# Mutating a minibinder against Csm2

The starting design was a 76-residue helical minibinder against Csm2, a CRISPR type III-A-associated protein from Chloroflexota, possibly represented here by a single domain. All structures and changes in binding were computed, and none was checked by measurement.

Target: MELTAKDWAKAEAIARELAHDVDRNELGKIVSYARRSRDVGRVIELARGLPASGYVRSGRTRSYLTRIADTLQNNLAGITDGEQALAILAWAFRLMTTYQTELGTRKAQGRKSKRSG

Starting binder: MKKELSEDEKEFLKFIKNPSKSDKKIYKELTEDALEQINAENMSPQIREGVKQYIKESKKLGINPELLKELEKKVE

Folding the sequences together gives this model.
């Protein structure tokens, strides 16, 4: 299926929102799981619910999951086609490097320790 | 405090805890889907550059070069 301009804009928005606080590899794990499950809505529920469950011991991982869940819910709301949602999510992962590179360049000019991570 | 996890919760946790997932495996799986999804008419210049960066990374990972040539045509 071809992505509409709105689909591409959603993928970009997700990538920009996550570039600040989330390692791309963490989103990649979510994408890999979502490709198997084919149910992005359930993936969002899992990412939202598990940080409070006691089964995720890493505070950094809990933070990534919460951030991803919030961002995906906000940007994928109203999308009922599971393949459309999956495509948008996967493109956000692919595009994330572009915005993380821009962010790193800006911070390198005023070099301080990054807090994420 | 331990609630019983559903089967999909258990499986999801395995994916999240697995540190060995590599970009190469994900890029390979995603590259085949991209041919049907890419259309330059719907992409902004910023998104188009991001897609070109993805293609560049995929080339470094040794993904199928014929497939990547087709993707480049669609983004030019």
């Amino acid at each position: 299926m071809e992505l509409t301009a709105k689909d591409w804009a959603k993928a970009e928005a997700i990538a920009r929102e996550l570039a600040h606080d989330v390692d791309r590899n963490e989103l990649g794990k979510i994408v890999s799981y979502a490709r198997r499950s084919r149910d992005v809505g359930r993936v969002i529920e899992l990412a939202r619910g598990l940080p409070a469950s006691g089964y995720v011991r890493s505070g950094r991982t809990r933070s990534y999951l919460t951030r991803i869940a919030d961002t995906l819910q906000n940007n994928l709301a109203g999308i009922t086609d599971g393949e459309q949602a999956l495509a948008i999510l996967a493109w956000a992962f692919r595009l994330m490097t572009t915005y993380q590179t821009e962010l790193g360049t800006r911070k390198a000019q005023g070099r301080k320790s990054k807090r994420s991570g | 405090m331990k609630k019983e996890l559903s089967e999909d919760e258990k499986e999801f946790l395995k994916f999240i805890k697995n540190p060995s997932k590599s970009d190469k495996k994900i890029y390979k799986e995603l590259t085949e889907d991209a041919l049907e999804q890419i259309n330059a008419e719907n992409m902004s210049p910023q998104i188009r550059e991001g897609v070109k960066q993805y293609i560049k990374e995929s080339k470094k990972l040794g993904i199928n070069p014929e497939l990547l040539k087709e993707l480049e045509k669609k983004v030019e």

The binder's first helix set F12 among target I30, Y33, L46, A47, L50 and L65. Its second helix ran past target R24, R35 and F93 to W91, while the following loop and third helix covered target W8. Below, mutated positions belong to the binder and their contact partners to the target.

## L30Y and N42R

L30 lay against target V31, R35, A90, F93 and R94, and N42 hydrogen-bonded to the L3 backbone. Predicted binding after L30Y and N42R was weaker. R42 added a salt bridge to target E2, but Y30 lost A90, and binder E57 lost its bridge to R24. Tyrosine may have been too bulky, though neither mutation was isolated.

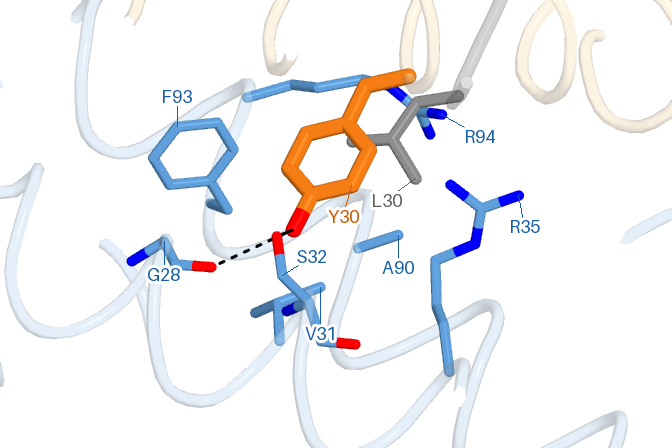
L30Y near target V31, R35, A90, F93 and R94, with the old side chain gray, the new one orange and target residues blue. Throughout, dashed lines are the polar contacts of just the one model drawn; the text goes by what most predictions agree on, which may be fewer bonds.

## E9D and E57V

E9 touched target L46 and L50, while E57 paired with R24 and rested on T97. Introducing E9D and E57V brought a predicted decline in binding. D9 no longer reached L50, and V57 could not form the salt bridge, so lost reach or lost charge could have been responsible.

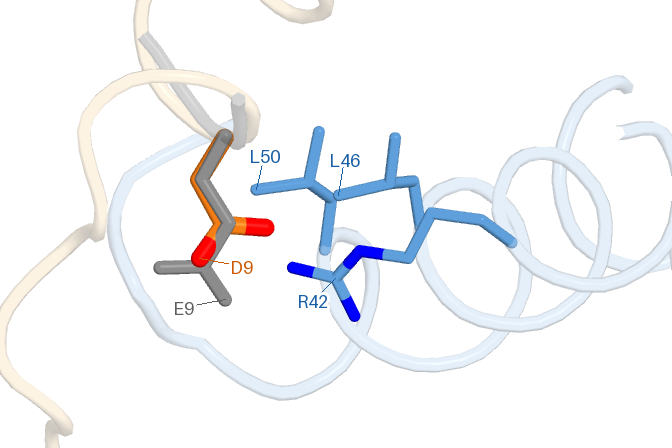
E9D beside target R42, L46 and L50.

## Y54I

Y54, in the third helix, leaned on target W91 and R94. The variant carrying Y54I underperformed the working design in predicted binding. I54 kept both partners and added L95, but binder L30 came away from R94. A flat aromatic ring probably suited the tryptophan and arginine better than a branched chain.

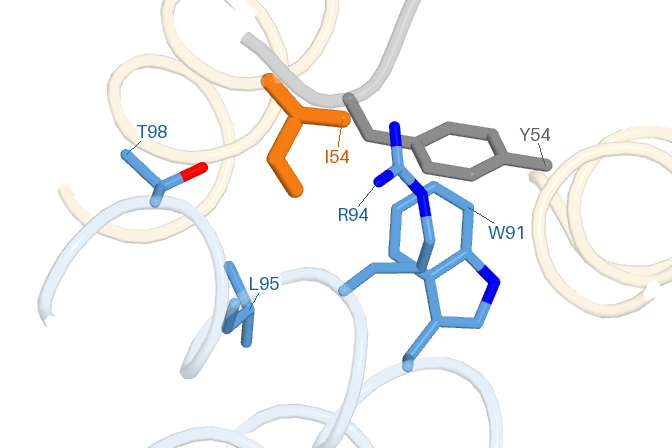
Y54I among target W91, R94, L95 and T98.

## D23Y and D33Y

These second-helix aspartates formed salt bridges with target R24 and R35, respectively. Modelled binding after D23Y and D33Y was weaker. The tyrosines found packing, at R24 and N25 and at L86, A87 and A90, but both bridges vanished, as did the one from binder E29 to R35. Packing apparently did not repay the lost charge pairing.

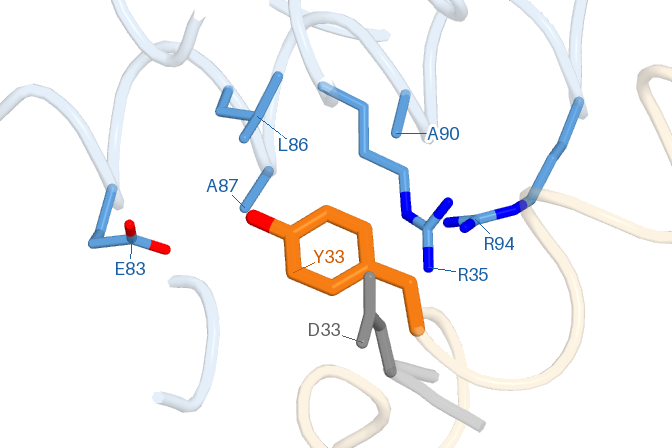
D33Y near target R35, L86, A87 and A90.

## F15V and M43A

F15 covered target S32, Y33 and R36, and the loop residue M43 touched W8. Introducing F15V and M43A lowered predicted binding. V15 reached only K29 and Y33. A43 still met W8, but binder N39 lost hydrogen bonds to L3 and W8. Either smaller side chain may have buried too little surface.

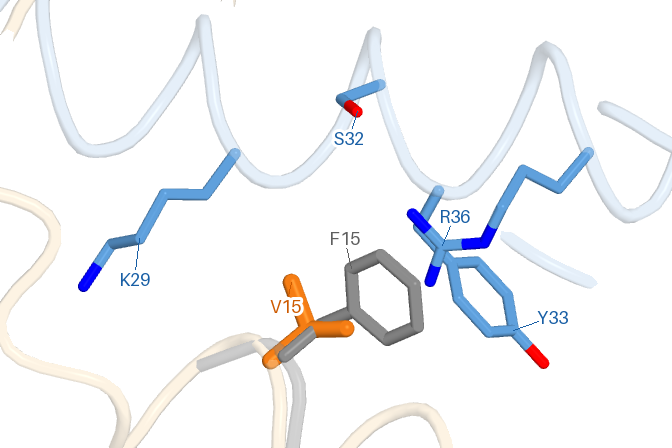
F15V beside target K29, S32, Y33 and R36.

## D23N and N42Q

D23 paired with target R24, while N42 bonded to the L3 backbone and touched T4 and A5. The variant with D23N and N42Q was predicted to outperform the working design, and replaced it. N23 gave up the salt bridge and only grazed N25, and Q42 moved its hydrogen bond to the A5 backbone. The longer amide may have fitted better, but the contacts did not clearly explain the gain.

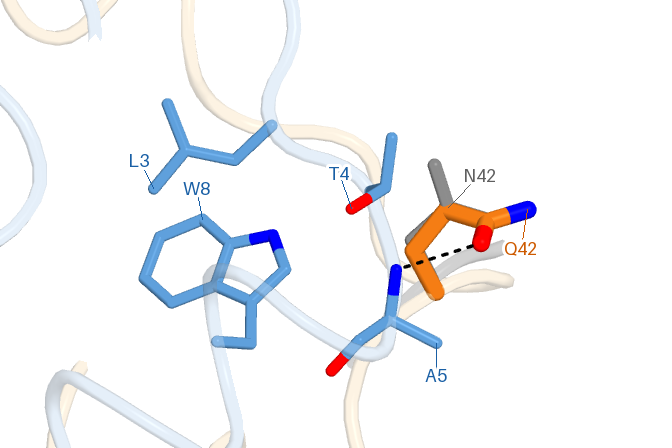
N42Q beside target L3, T4, A5 and W8.

## E36V and Q37E

At the end of the second helix, E36 and Q37 made backbone hydrogen bonds with target E2 and L3, and Q37 also bonded to W91. Predicted binding after E36V and Q37E was weaker. E37 kept W91 and gained a salt bridge to R94, but both backbone bonds disappeared, which plausibly loosened the hold on the target's N-terminus.

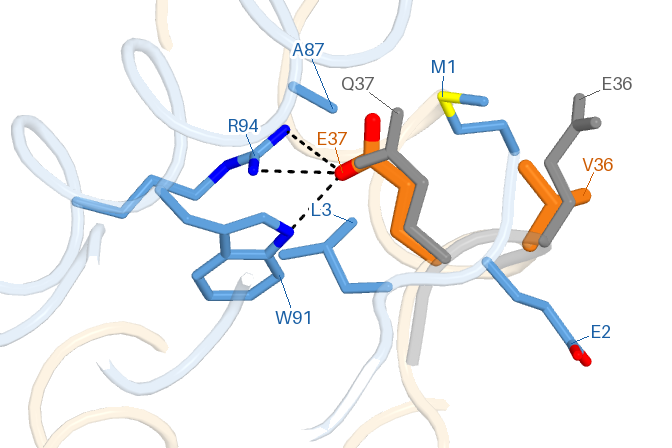
Q37E and E36V near target M1, E2, L3, W91 and R94.

## K2M and G50T

K2 rested on target Y55, and G50 scarcely reached L95 and T98. Introducing K2M and G50T produced a computed decline in binding. M2 added G54 and T50 settled against L95 and T98, while binder Y27 lost its bond to R24 and binder L30 left R94. Filling the space at position 50 may have displaced the neighboring helix.

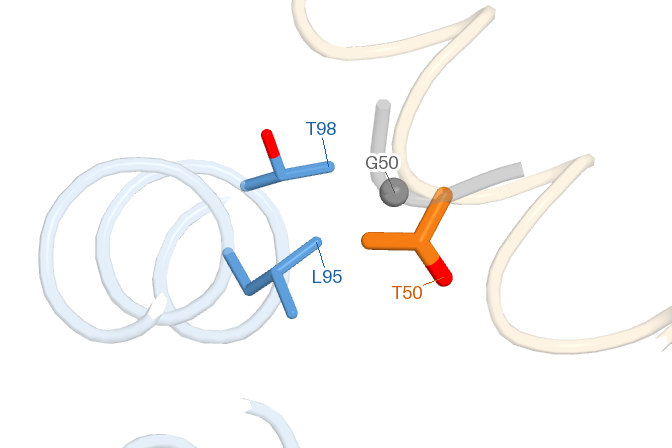
G50T beside target L95 and T98.

## M43L and Y54W

M43 sat on target W8, and Y54 on W91 and R94. The variant carrying M43L and Y54W outperformed the working design in predicted binding, and both mutations were kept. L43 stayed on W8, while W54 lay against F93 and R94. Together with the M43A and Y54I variants, this suggested a preference for hydrophobic bulk at 43 and an aromatic ring at 54, although the credit could not be divided.

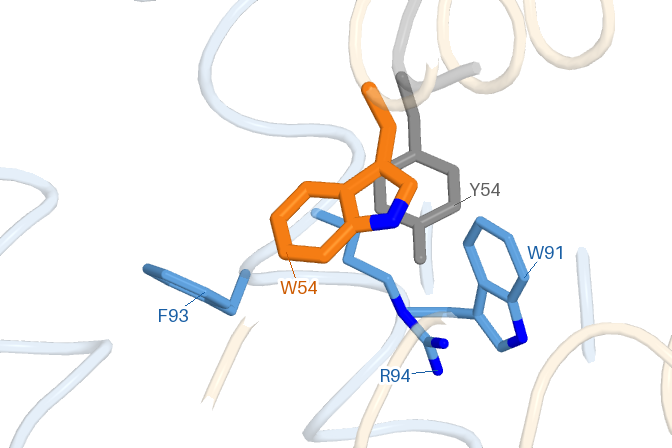
Y54W near target W91, F93 and R94.

## I26V and E57K

I26 now touched target V31 and S32, and E57 still paired with R24. Expected binding after I26V and E57K was weaker. V26 only brushed S32, and K57 lost the bridge and hardly reached T101. Both reduced packing and a positive charge near arginine were plausible causes.

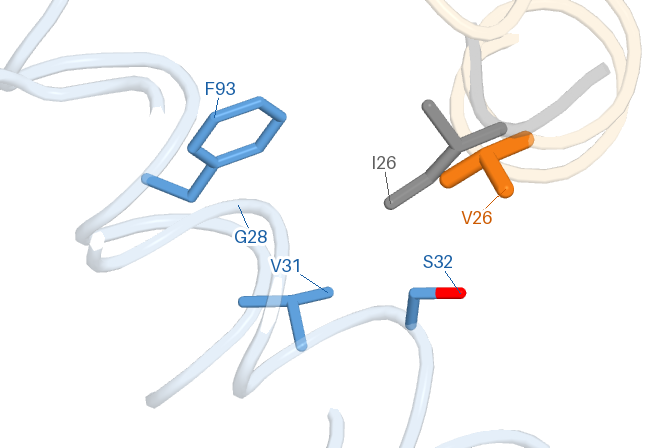
I26V near target G28, V31, S32 and F93.

## Q46S and E57K

Q46 made only glancing contact with target E12, R16 and Y99, while E57 bridged to R24. Introducing Q46S and E57K gave a predicted drop in binding. S46 gained a hydrogen bond to E12, but K57 sat close to the like-charged R24. Repulsion may have contributed, though position 57 was never changed alone.

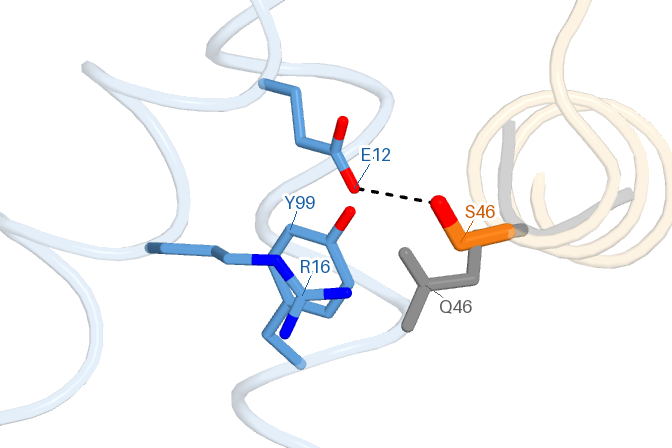
Q46S beside target E12, R16 and Y99.

## A34S

A34, in the second helix, lay against target W91. The A34S variant was predicted to bind better and became the working design. Its hydroxyl offered a hydrogen bond to R94, the likely source of the gain, with little added bulk. Nearby contacts also shifted, with binder Y27 returning to target F93 as binder L30 left it.

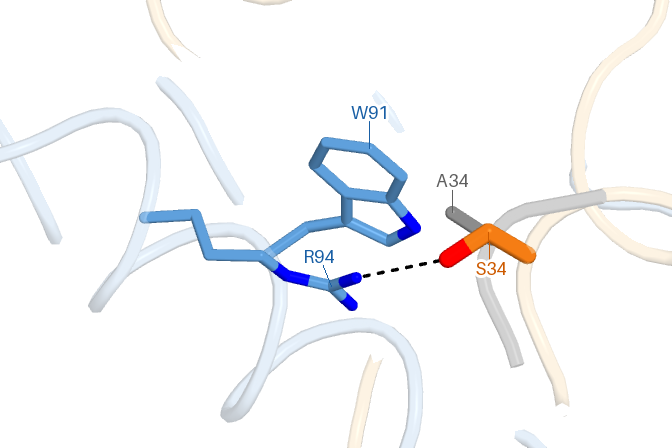
A34S beside target W91 and R94.

## L13Y and Q37E

L13 touched target L50 and Y55, while Q37 held L3 and W91. Predicted binding after L13Y and Q37E was much weaker. Y13 added V56 and a bond to the Y55 backbone, which binder K17 lost. E37 again gained the R94 bridge and lost L3. Crowding at 13 or charge at 37 could have been the cost.

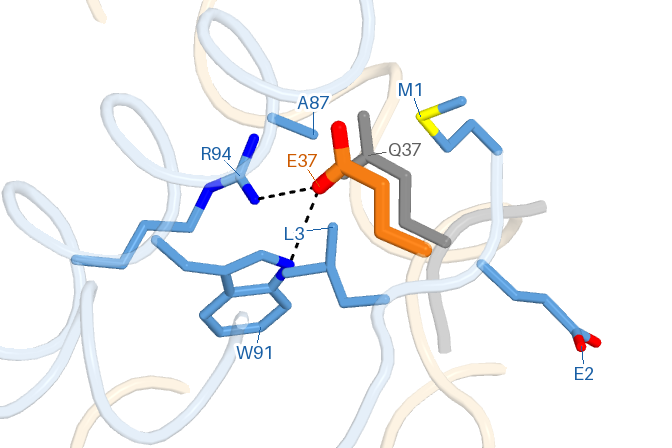
Q37E near target L3, A87, W91 and R94.

## K25Q and E36V

K25 had no lasting target contact, while E36 hydrogen-bonded to the backbone of target M1 and E2. Introducing K25Q and E36V caused a large decline in modelled binding. Q25 remained uninvolved, and V36 lost both bonds and lay against R94 instead. As in the earlier E36V variant, releasing the target's N-terminus seemed the likelier cause.

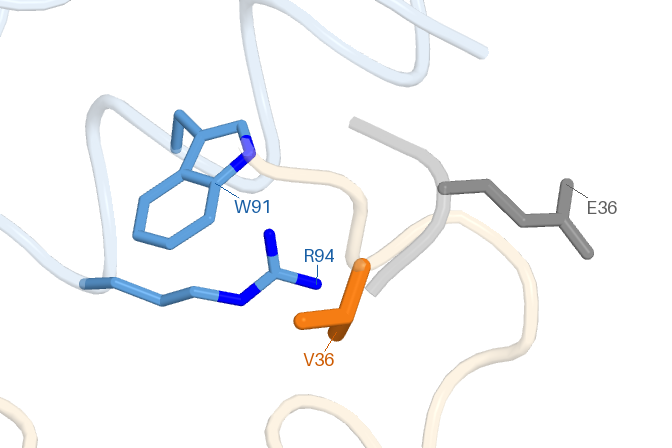
E36V near target W91 and R94, with the old binder overlaid on the new pose.

## P19S and Q37E

The loop residue P19 only skimmed target K29, and Q37 bonded to L3 and W91. The variant carrying P19S and Q37E fell far below the working design in predicted binding. S19 also just skimmed K29, and E37 kept both bonds while adding the R94 bridge. Apart from binder S20 leaving K29, the contacts offered little explanation.

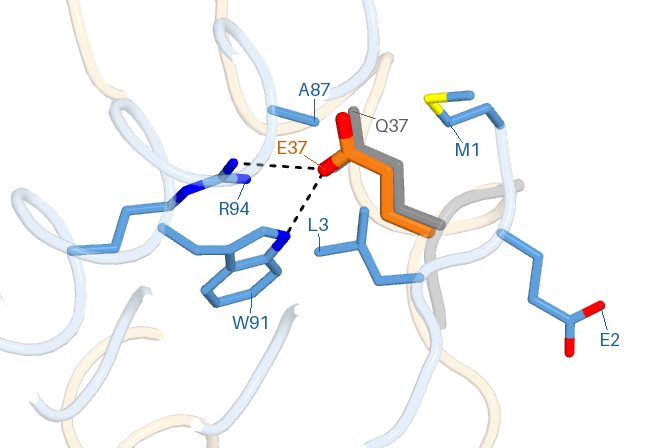
Q37E among target E2, L3, W91 and R94.

## I26V

In the working design, I26 now rested on target F93. Computed binding after I26V alone was weaker. V26 made only marginal contact with S32 and F93, suggesting that isoleucine's extra carbon was needed to reach the surface. The earlier decline with I26V and E57K therefore need not have come from the lysine.

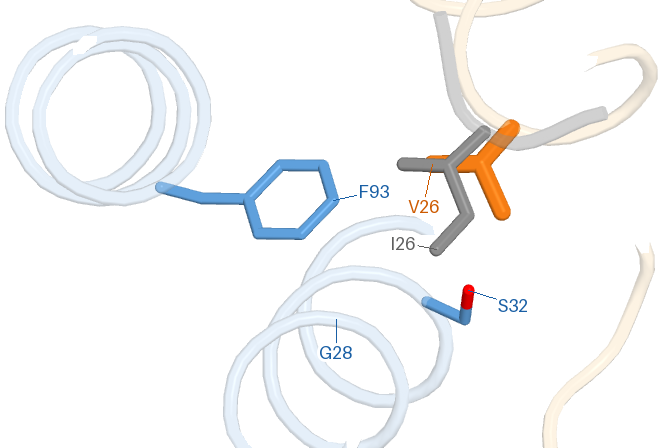
I26V near target G28, S32 and F93.

## F15H and Q53D

F15 covered target S32, Y33 and R36, and Q53 hydrogen-bonded to T98. Introducing F15H and Q53D reduced predicted binding. D53 kept its bond, and H15 added bonds to R36 and the K29 backbone, but binder E9 and L13 both left L50. As with F15V, a smaller hydrophobic face may have seated the first helix less well.

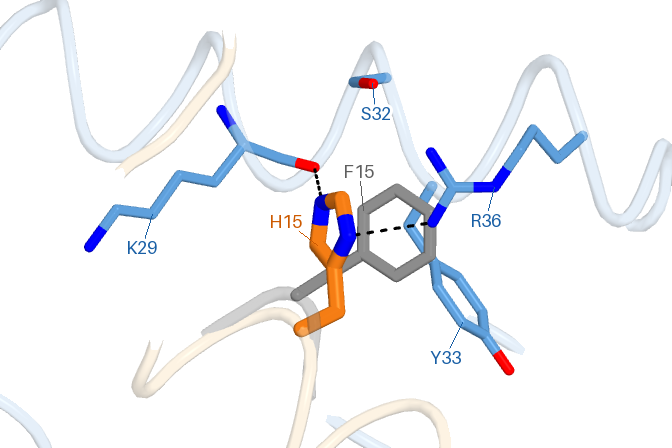
F15H beside target K29, S32, Y33 and R36.

## K3R and Q37E

K3 bonded through its backbone to target Y55, and Q37 engaged L3 and W91. The variant with K3R and Q37E was predicted to bind far less well than the working design. R3 kept its bond and E37 again paired with R94, while binder E36 lost its backbone bond to E2. Q37E was the suspect, having recurred in weaker variants.

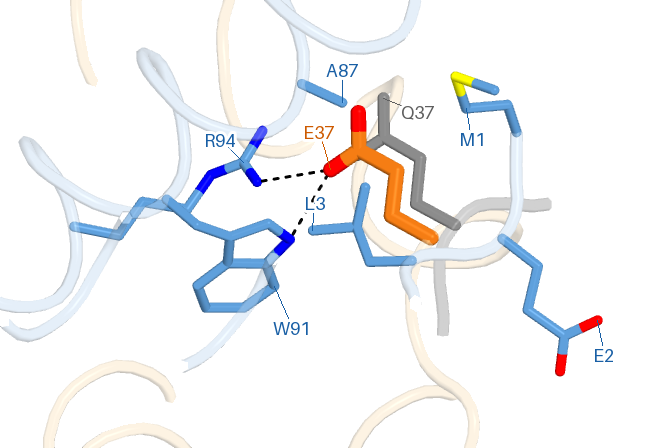
Q37E beside target E2, L3, A87, W91 and R94.

## K3R

K3's link to target Y55 came from its backbone. Predicted binding after K3R alone was about the same, and the working design was retained. R3 kept that bond, as expected for a main-chain contact. This pointed to Q37E as the cause of the preceding large drop. Burying a carboxylate beside W91 may have cost more than its salt bridge returned.

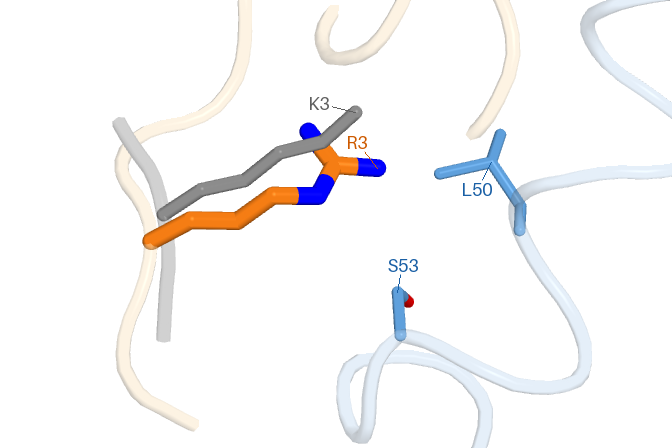
K3R near target L50 and S53.

## The final design

The best design carried D23N, A34S, N42Q, M43L and Y54W. It was predicted to bind far better than the start, with a confidently modelled interface.

Final binder: MKKELSEDEKEFLKFIKNPSKSNKKIYKELTEDSLEQINAEQLSPQIREGVKQWIKESKKLGINPELLKELEKKVE

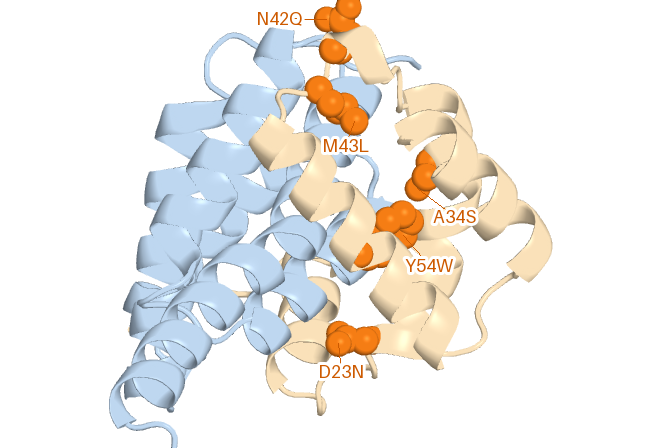
The final complex, with the target pale blue, the binder pale orange and side chains that differ from the start as orange spheres.

## What the predictions favored

On the first helix, the predictions favored hydrophobic coverage of the target surface around I30, Y33 and L50, supplied by binder F12, which was never varied, with L13 and F15. The second helix did best with isoleucine at 26, leucine at 30, an acid at 33 facing target R35, and a small hydroxyl at 34 for R94. Binder E36 and a neutral Q37 held the target's N-terminus.

Leucine at 43 over target W8, tryptophan at 54 against W91 and R94, and neutral amides at 23 and 42 were also favored, though these arrived in pairs.

The clearest things to avoid were glutamate at 37, valine at 26 and isoleucine at 54. Evidence from paired mutations also argued against valine at 36 and against removing the acid at 57. An added salt bridge or hydrogen bond was not enough by itself, and often accompanied weaker predicted binding when existing packing or backbone bonds were lost.